How do you grip a protein surface where greasy side chains sit right beside positive charges? That is the problem posed by this site on the conjugal transfer protein TraF, from the Asgard group. Phenylalanines and isoleucines lie among lysines, arginines and asparagines, so a binder has to cover nonpolar surface while accommodating polar groups that would otherwise be in water.

The target, possibly one domain of the full protein: MLEWISQDIFPNFIRMNENVIAYFYSPQCGACKFQTPVLEQITSIFGNKIHIGQIDVMTNNRLAMEYGITATPTLMFFKKGKKVRFKFKGNRVDRLLGAQDFNRLRGVVNFLINMKII

The starting binder, a nanobody: DVQLVESGGGLVQPGGSLRLSCAYSGSTSNIFAMDWYRQAPGKERELVAGILWLGGGYADSTNYADSVKGRFTISRDSAKNTVYLQMNSLKPEDTAVYYCNAGSFVDLEVYNYWGQGTQVTVSS

Predicted complex (target, then binder):
């Protein structure tokens, strides 16, 4: 299930859960209408192996500024308290911008769960 | 380059059982999921059952279409590089070509590989 996360509890949320998606959201975001149901499907499939925190950027502006959130939806990923970066087209990226389809997120989450932290 | 070969299809009476097999080979280290789809004549291909390969000591995660829940079971045998679909209590509406699909994940991209399909016919 998606959890509403405030900027005050966000640091503990990412520290206390092994695999985390930070879902930066806003009520005015048309694409979030599609992103939210997809993320709910992801939680249904992966169960307690993934924790998805939904953050309203309009009421958590300081956190949004801290992470440089300039658009919604934006997904960021954390493993054992550390921000995750992915290899993409010869670069490293630390977030997914815009709505992500189910198949990509299924692959991303499976990768995140099996990732080893050094 | 993943290769998939389905087998085990055939003609069966209503209420009967079949077990489909999907043997996979090639570049299999990035496979994270295997799914069974089916397509009846004149209909769109639909997901039947899926299995996620969870590592880290977790059991595999399975999911099913509502129309097959309680009758079909997906499983895998990693030693044989094979995924199975056990189909029990078969009905005429289960008649379709069944396809195996493998999802592979590399660098934020998903690649899908398909088998040739195997025919299942449930005839009264």
């Amino acid at each position: 299930m998606l959890e509403w996360i405030s900027q005050d509890i966000f640091p503990n949320f990412i520290r206390m859960n092994e695999n985390v998606i930070a879902y930066f959201y806003s009520p005015q975001c048309g694409a979030c209408k599609f992103q939210t149901p997809v993320l709910e499907q992801i939680t249904s499939i992966f169960g307690n192996k993934i924790h998805i925190g939904q953050i309203d950027v309009m009421t958590n502006n300081r956190l949004a500024m801290e992470y440089g959130i300039t658009a919604t939806p934006t997904l960021m990923f954390f493993k054992k308290g550390k921000k995750v970066r992915f290899k993409f087209k010869g670069n490293r990226v630390d977030r997914l911008l815009g709505a992500q389809d189910f198949n990509r997120l299924r692959g991303v989450v499976n990768f995140l769960i099996n990732m080893k932290i050094i | 380059d993943v290769q998939l070969v389905e087998s085990g299809g055939g003609l069966v009476q209503p209420g009967g059982s079949l077990r489909l097999s999907c043997a996979y080979s090639g570049s299999t280290s990035n496979i994270f999921a295997m799914d069974w789809y089916r397509q009846a004549p004149g209909k769109e291909r639909e997901l039947v059952a899926g299995i996620l390969w969870l590592g880290g000591g977790y059991a595999d995660s399975t999911n099913y279409a509502d129309s097959v829940k309680g009758r079909f079971t997906i499983s895998r045998d990693s030693a044989k590089n094979t995924v199975y679909l056990q189909m029990n209590s078969l009905k005429p509406e289960d008649t379709a070509v069944y396809y195996c699909n493998a999802g592979s994940f590399v660098d934020l991209e998903v690649y899908n590989y398909w088998g040739q399909g195997t025919q299942v016919t449930v005839s009264s």

Numbering runs sequentially along each chain, without an antibody scheme. Every structure and outcome here is a computational prediction, and none comes from an assay. The nanobody meets the target with all three of its binding loops, CDR1, CDR2 and CDR3. Each variant is made from, and compared with, the best design so far, called the parent.

True or false: D35T would boost the binder's predicted affinity for the target. Prediction: false; affinity falls sharply. In the parent, D35 in CDR1 forms a salt bridge with the target's R106. Threonine has no charge to offer the arginine, and the model finds no convincing placement for the variant. The charge pair probably helps anchor the interface, and D35 stays.

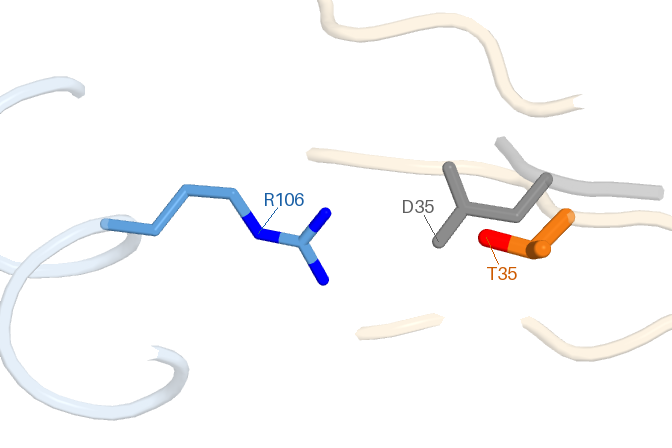
D35T beside the target's R106, with the old side chain in gray, the new one in orange and the target in blue. Here and below, any dashes link polar atoms that lie close in one sampled model; the text follows the consensus of the predictions, so the two can differ.

Does F32Y make this nanobody a weaker binder in the model? Prediction: yes, much weaker. F32, also in CDR1, rests against R106, G107 and N110 on a target helix. Tyrosine adds only a hydroxyl, yet the binding pose becomes uncertain. There may be no room or hydrogen-bond partner for that group, and the change is dropped.

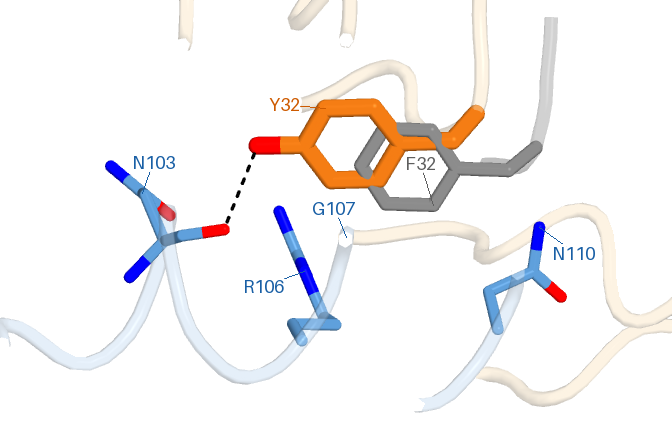
F32Y with target residues N103, R106, G107 and N110.

So if I introduce L52F, does computed binding go down? Prediction: yes, it drops steeply. L52 in CDR2 lies against the target's F46 and R106. Phenylalanine is just as nonpolar but larger, and may crowd this spot, though there is no reliable pose in which to check. The parent keeps its leucine.

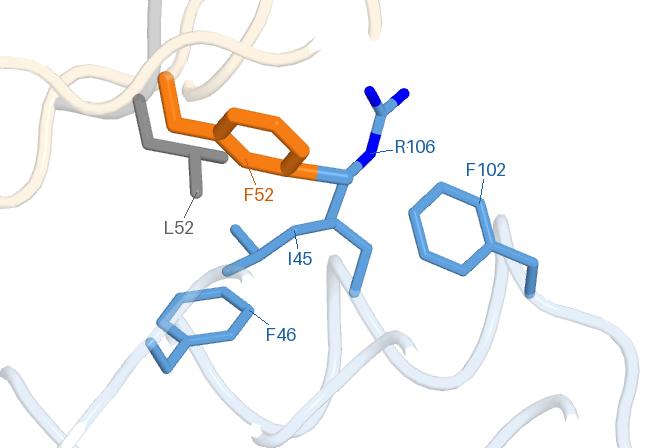
L52F with target residues I45, F46, F102 and R106.

Is the F105I/L108W/E109R variant expected to bind the target worse? Prediction: yes, far worse. In the parent's CDR3, F105 covers the target's G107, V108 and F111. L108 nestles against F86, F88 and L96 while hydrogen bonding to R104 through the backbone, and E109 forms a salt bridge with R104.

The variant has no dependable pose. A bulky tryptophan could clash and the new arginine could repel R104, but the changes arrive together, so none can be singled out. All are discarded.

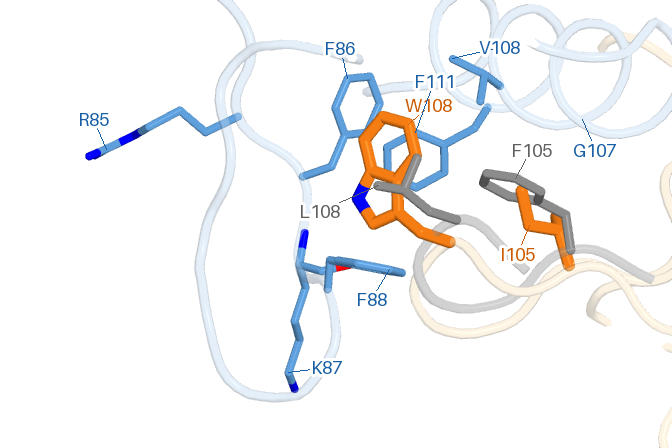
L108W and F105I laid onto the parent's pose, with target residues including F86, F88, V108 and F111.

Is the binder predicted to bind better with V110L? Prediction: no, worse. The binder's V110 in CDR3 touches the target's N103. Leucine reaches farther and may fit this polar spot less comfortably, though the model cannot place the variant with confidence. Valine remains.

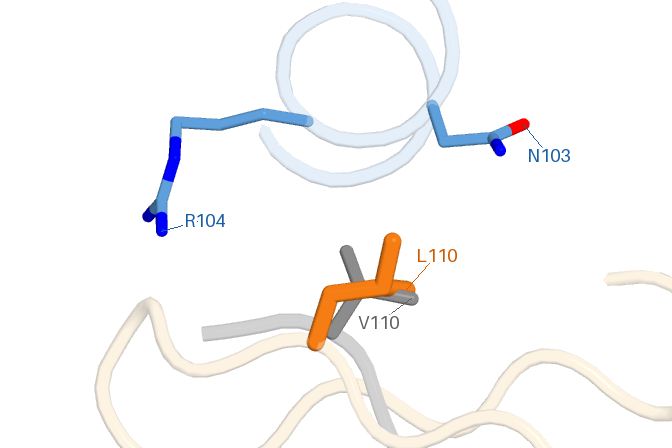
V110L with target residues N103 and R104.

True or false: F32D would raise the modelled affinity. Prediction: false; it goes down a long way. Aspartate might seem a natural neighbor for the target's R106, but it removes the ring that lies across R106, G107 and N110, and no trustworthy pose emerges. Together with F32Y, this suggests that the position suits a purely nonpolar ring. F32 is retained.

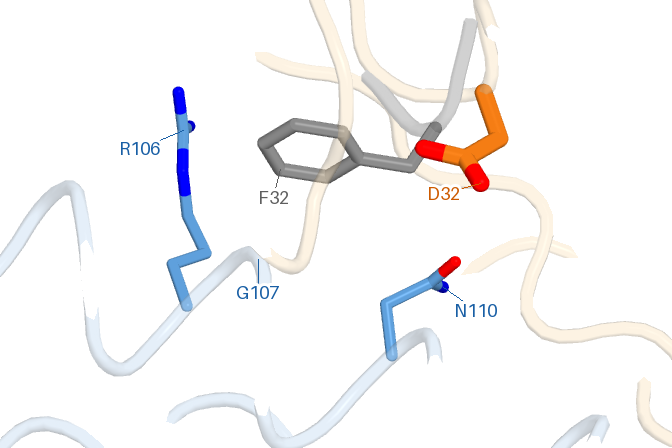
F32D laid onto the parent's pose, with target residues R106, G107 and N110.

Does W53F weaken predicted binding? Prediction: no, it strengthens it. Residue 53 in CDR2 makes a backbone hydrogen bond to the target's N110 both before and after, so the contacts do not explain the gain. Perhaps the smaller ring sits more easily within the loop. This variant becomes the parent.

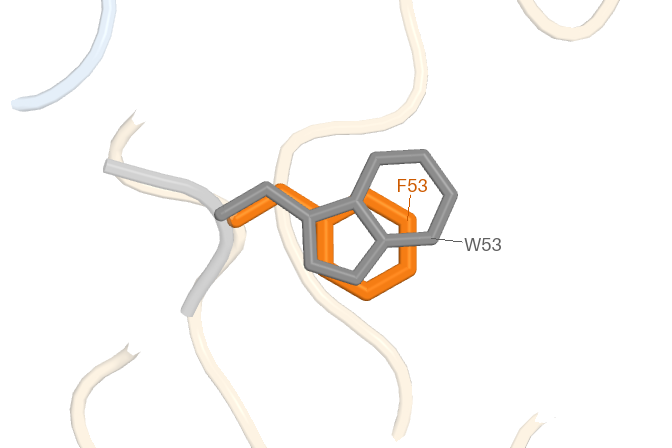
W53F, with no target residue close enough to be drawn.

If I now introduce F105L, does binding go down in the model? Prediction: no, it holds about steady. Leucine still covers the target's G107 and V108 but no longer reaches F111. Elsewhere, the binder's V110 gains contact with R104, and a backbone hydrogen bond to the target's N114 shifts from L54 to G55. The ring at 105 seems dispensable, but with no clear gain the parent is unchanged.

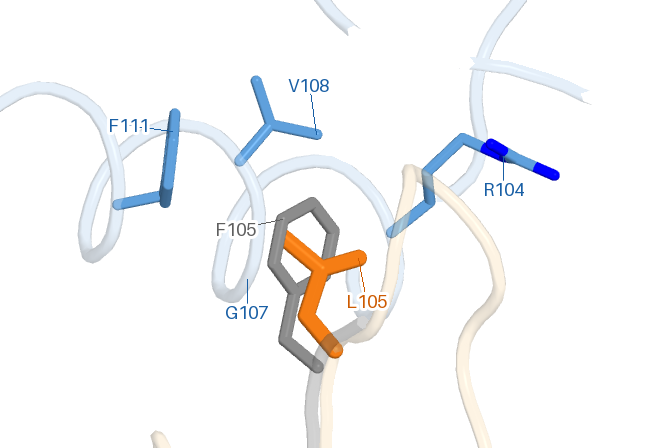
F105L with target residues R104, G107, V108 and F111.

Is the L52H/L54Q/F105L variant going to bind worse, by this calculation? Prediction: no, better. H52 keeps leucine's contacts with the target's I45 and F46 and adds a hydrogen bond to R106. Q54, also in CDR2, still lies against F46 and K49, and now hydrogen bonds to K49 and N110 in place of leucine's backbone bond to N114. L105 again gives up F111. New backbone hydrogen bonds link the binder's F32 to N110, and its F53 and G55 to N114.

Since F105L alone makes little difference, the CDR2 pair is the likelier source of the gain: both residues can cover nonpolar surface while satisfying polar neighbors. All three changes carry forward.

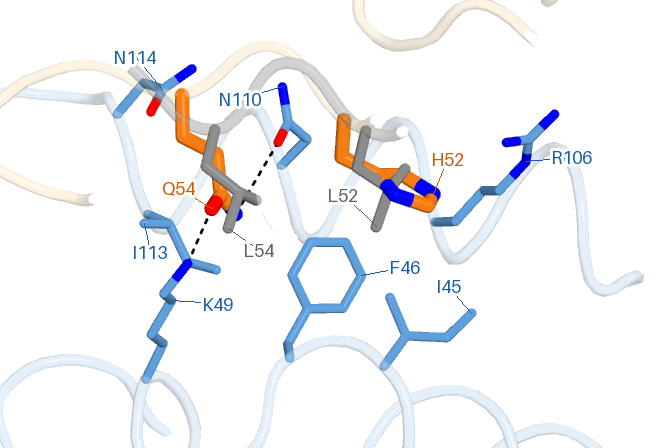
L54Q and L52H with target residues including I45, F46, K49, R106 and N110.

Does the binder bind better in the model with D107G? Prediction: yes, better. D107 in CDR3 leans on the target's K87 without forming a salt bridge, whereas glycine only grazes it. Reduced contact does not itself account for an improvement. Glycine may let the loop bend more comfortably, or spare the cost of partly burying a charge. G107 joins the parent.

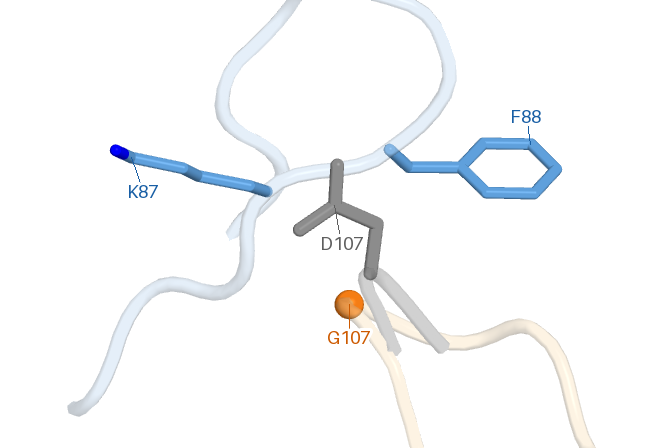
D107G with target residues K87 and F88.

True or false: Q54G/G107D/V110T would boost computed affinity. Prediction: false; affinity goes down. Glycine at 54 loses the contact with the target's F46 and the hydrogen bonds to K49 and N110, and merely brushes N114. D107 returns to K87, and T110 keeps contact with R104 but loses N103.

The binder's Y58 gains a hydrogen bond to the target's E18, apparently too little to compensate. The variant undoes the helpful D107G as well as removing the glutamine, so the cost cannot be pinned on one change. The parent stands.

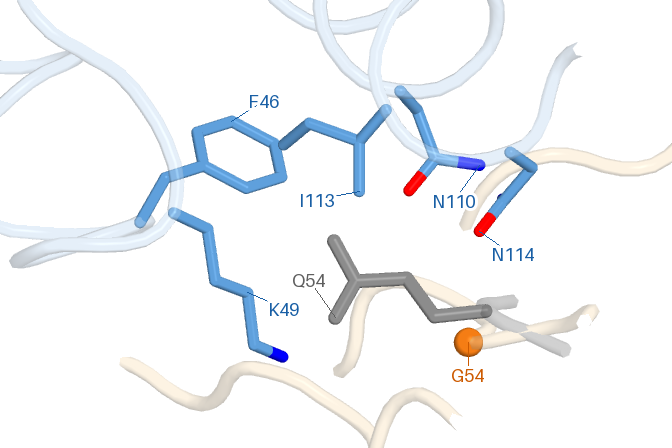
Q54G with target residues F46, K49, N110, I113 and N114.

Does H52A/Q54G/V106E make this a weaker predicted binder? Prediction: yes, weaker. A52 reaches only the target's F46, losing I45 and R106, and G54 again gives up glutamine's contacts. Position 106 in the binder's CDR3 has no lasting contact as either valine or glutamate. The Y58 bond to the target's E18 reappears, but the thinner CDR2 interface plausibly outweighs it. None of these changes is kept.

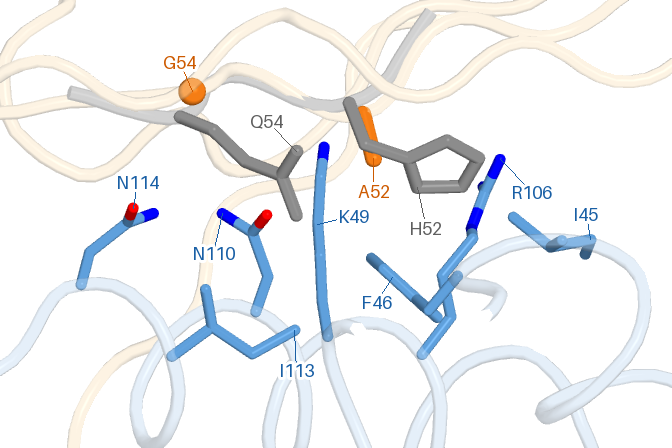
H52A and Q54G with target residues including I45, F46, K49, R106 and N110.

So if I introduce Q54L, does modelled binding go down? Prediction: yes, it plunges. Leucine cannot make glutamine's side-chain hydrogen bonds to the target's K49 and N110, and the variant has no well-defined pose. Earlier parents tolerate leucine here, so the need for glutamine seems to depend on the other changes, perhaps nearby H52. Q54 stays.

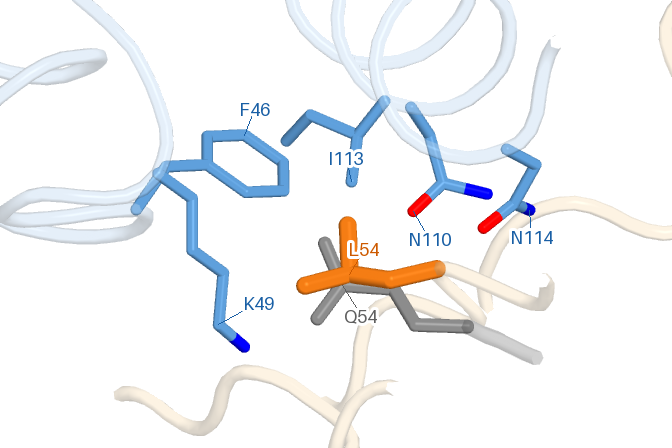
Q54L laid onto the parent's pose, with target residues F46, K49, N110, I113 and N114.

Is the F53Y variant expected to bind worse? Prediction: yes, much worse. Tyrosine preserves the backbone hydrogen bonds to the target's N110 and N114, and the losses appear nearby. The binder's Q54 no longer touches F46 or bonds to K49, and Y58 also comes away from K49. The added hydroxyl may nudge CDR2 out of position, so phenylalanine is kept.

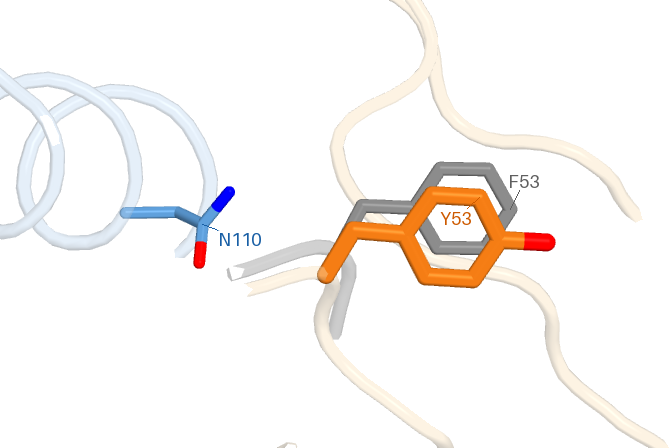
F53Y with the target's N110.

Does H52A by itself give better predicted binding? Prediction: no, far worse. Alanine holds on to the target's F46 but loses I45 and R106, hydrogen bond included. The binder's F32 bond to N110 and Q54 bond to K49 also disappear, suggesting that histidine steadies its neighbors. The setback is larger than for H52A/Q54G/V106E, so these effects evidently do not simply add up. H52 remains.

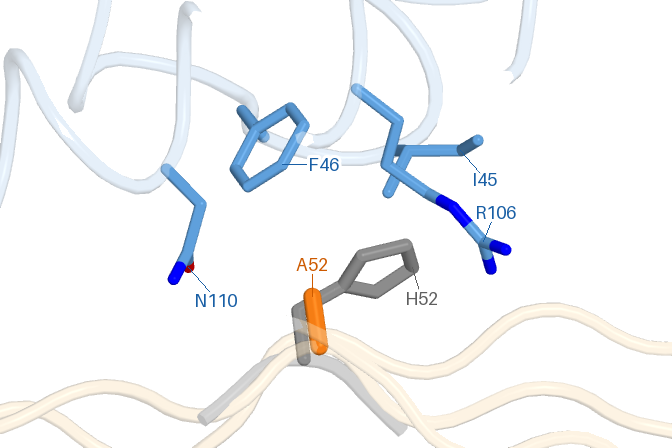
H52A with target residues I45, F46, R106 and N110.

True or false: L108Y would improve the predicted affinity. Prediction: false; it declines sharply. Tyrosine keeps the contacts with the target's F88 and L96 and the backbone hydrogen bond to R104. It also reaches V93 and lies along R104, and the binder's E109 regains its salt bridge with that arginine. But contact with F86 is lost. Leucine probably fits this nonpolar patch more snugly, which the extra contacts cannot make up for, and the change is rejected.

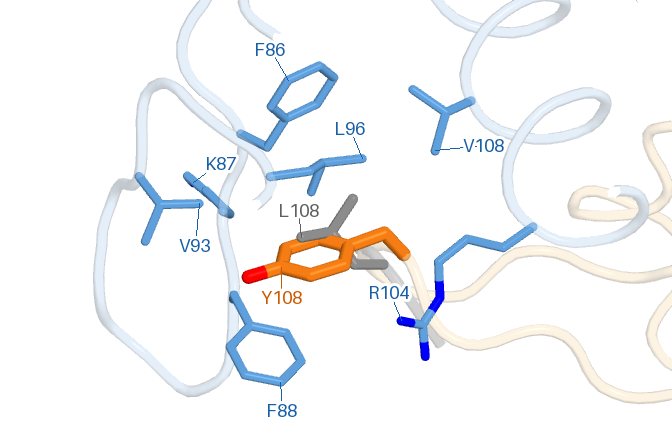
L108Y with target residues including F86, F88, V93, L96 and R104.

The best design overall carries L52H/W53F/L54Q/F105L/D107G. It is predicted to bind far better than the starting nanobody, with a confidently modelled interface.

Its sequence: DVQLVESGGGLVQPGGSLRLSCAYSGSTSNIFAMDWYRQAPGKERELVAGIHFQGGGYADSTNYADSVKGRFTISRDSAKNTVYLQMNSLKPEDTAVYYCNAGSLVGLEVYNYWGQGTQVTVSS

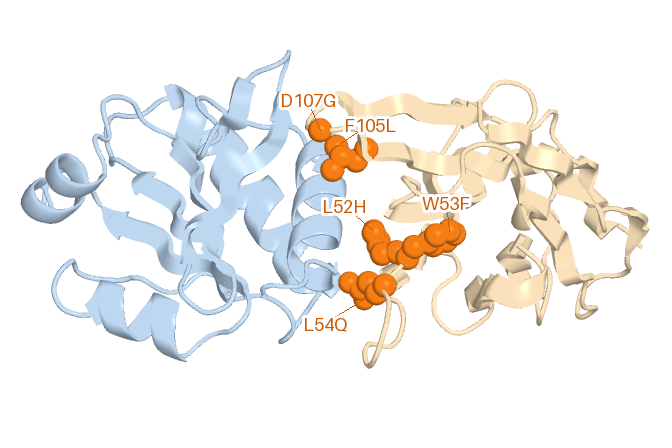
The final complex, with the target in pale blue, the binder in pale orange and side chains that differ from the start as orange spheres.

So what does this target want? Along the helix bearing its R106 and N110, the predictions favor a nonpolar ring at binder position 32 and a negative charge at 35. Where the target's I45 and F46 meet R106, K49 and N110, they favor side chains that both pack and hydrogen bond: histidine at 52 and glutamine at 54. Phenylalanine does best between them, in a loop whose backbone bonds to N110 and N114.

In CDR3, the predictions favor leucine at 108 against the target's F86, F88 and L96, glycine at 107 and valine at 110, while 105 accepts leucine or phenylalanine. They argue against tyrosine at 32, 53 or 108, aspartate at 32, losing the charge at 35, and stripping the polar side chains from 52 and 54 once both are in place. Extra bulk at 52 or 110 also fares poorly: on this surface, a close fit with well-placed polar groups appears to count for more than size.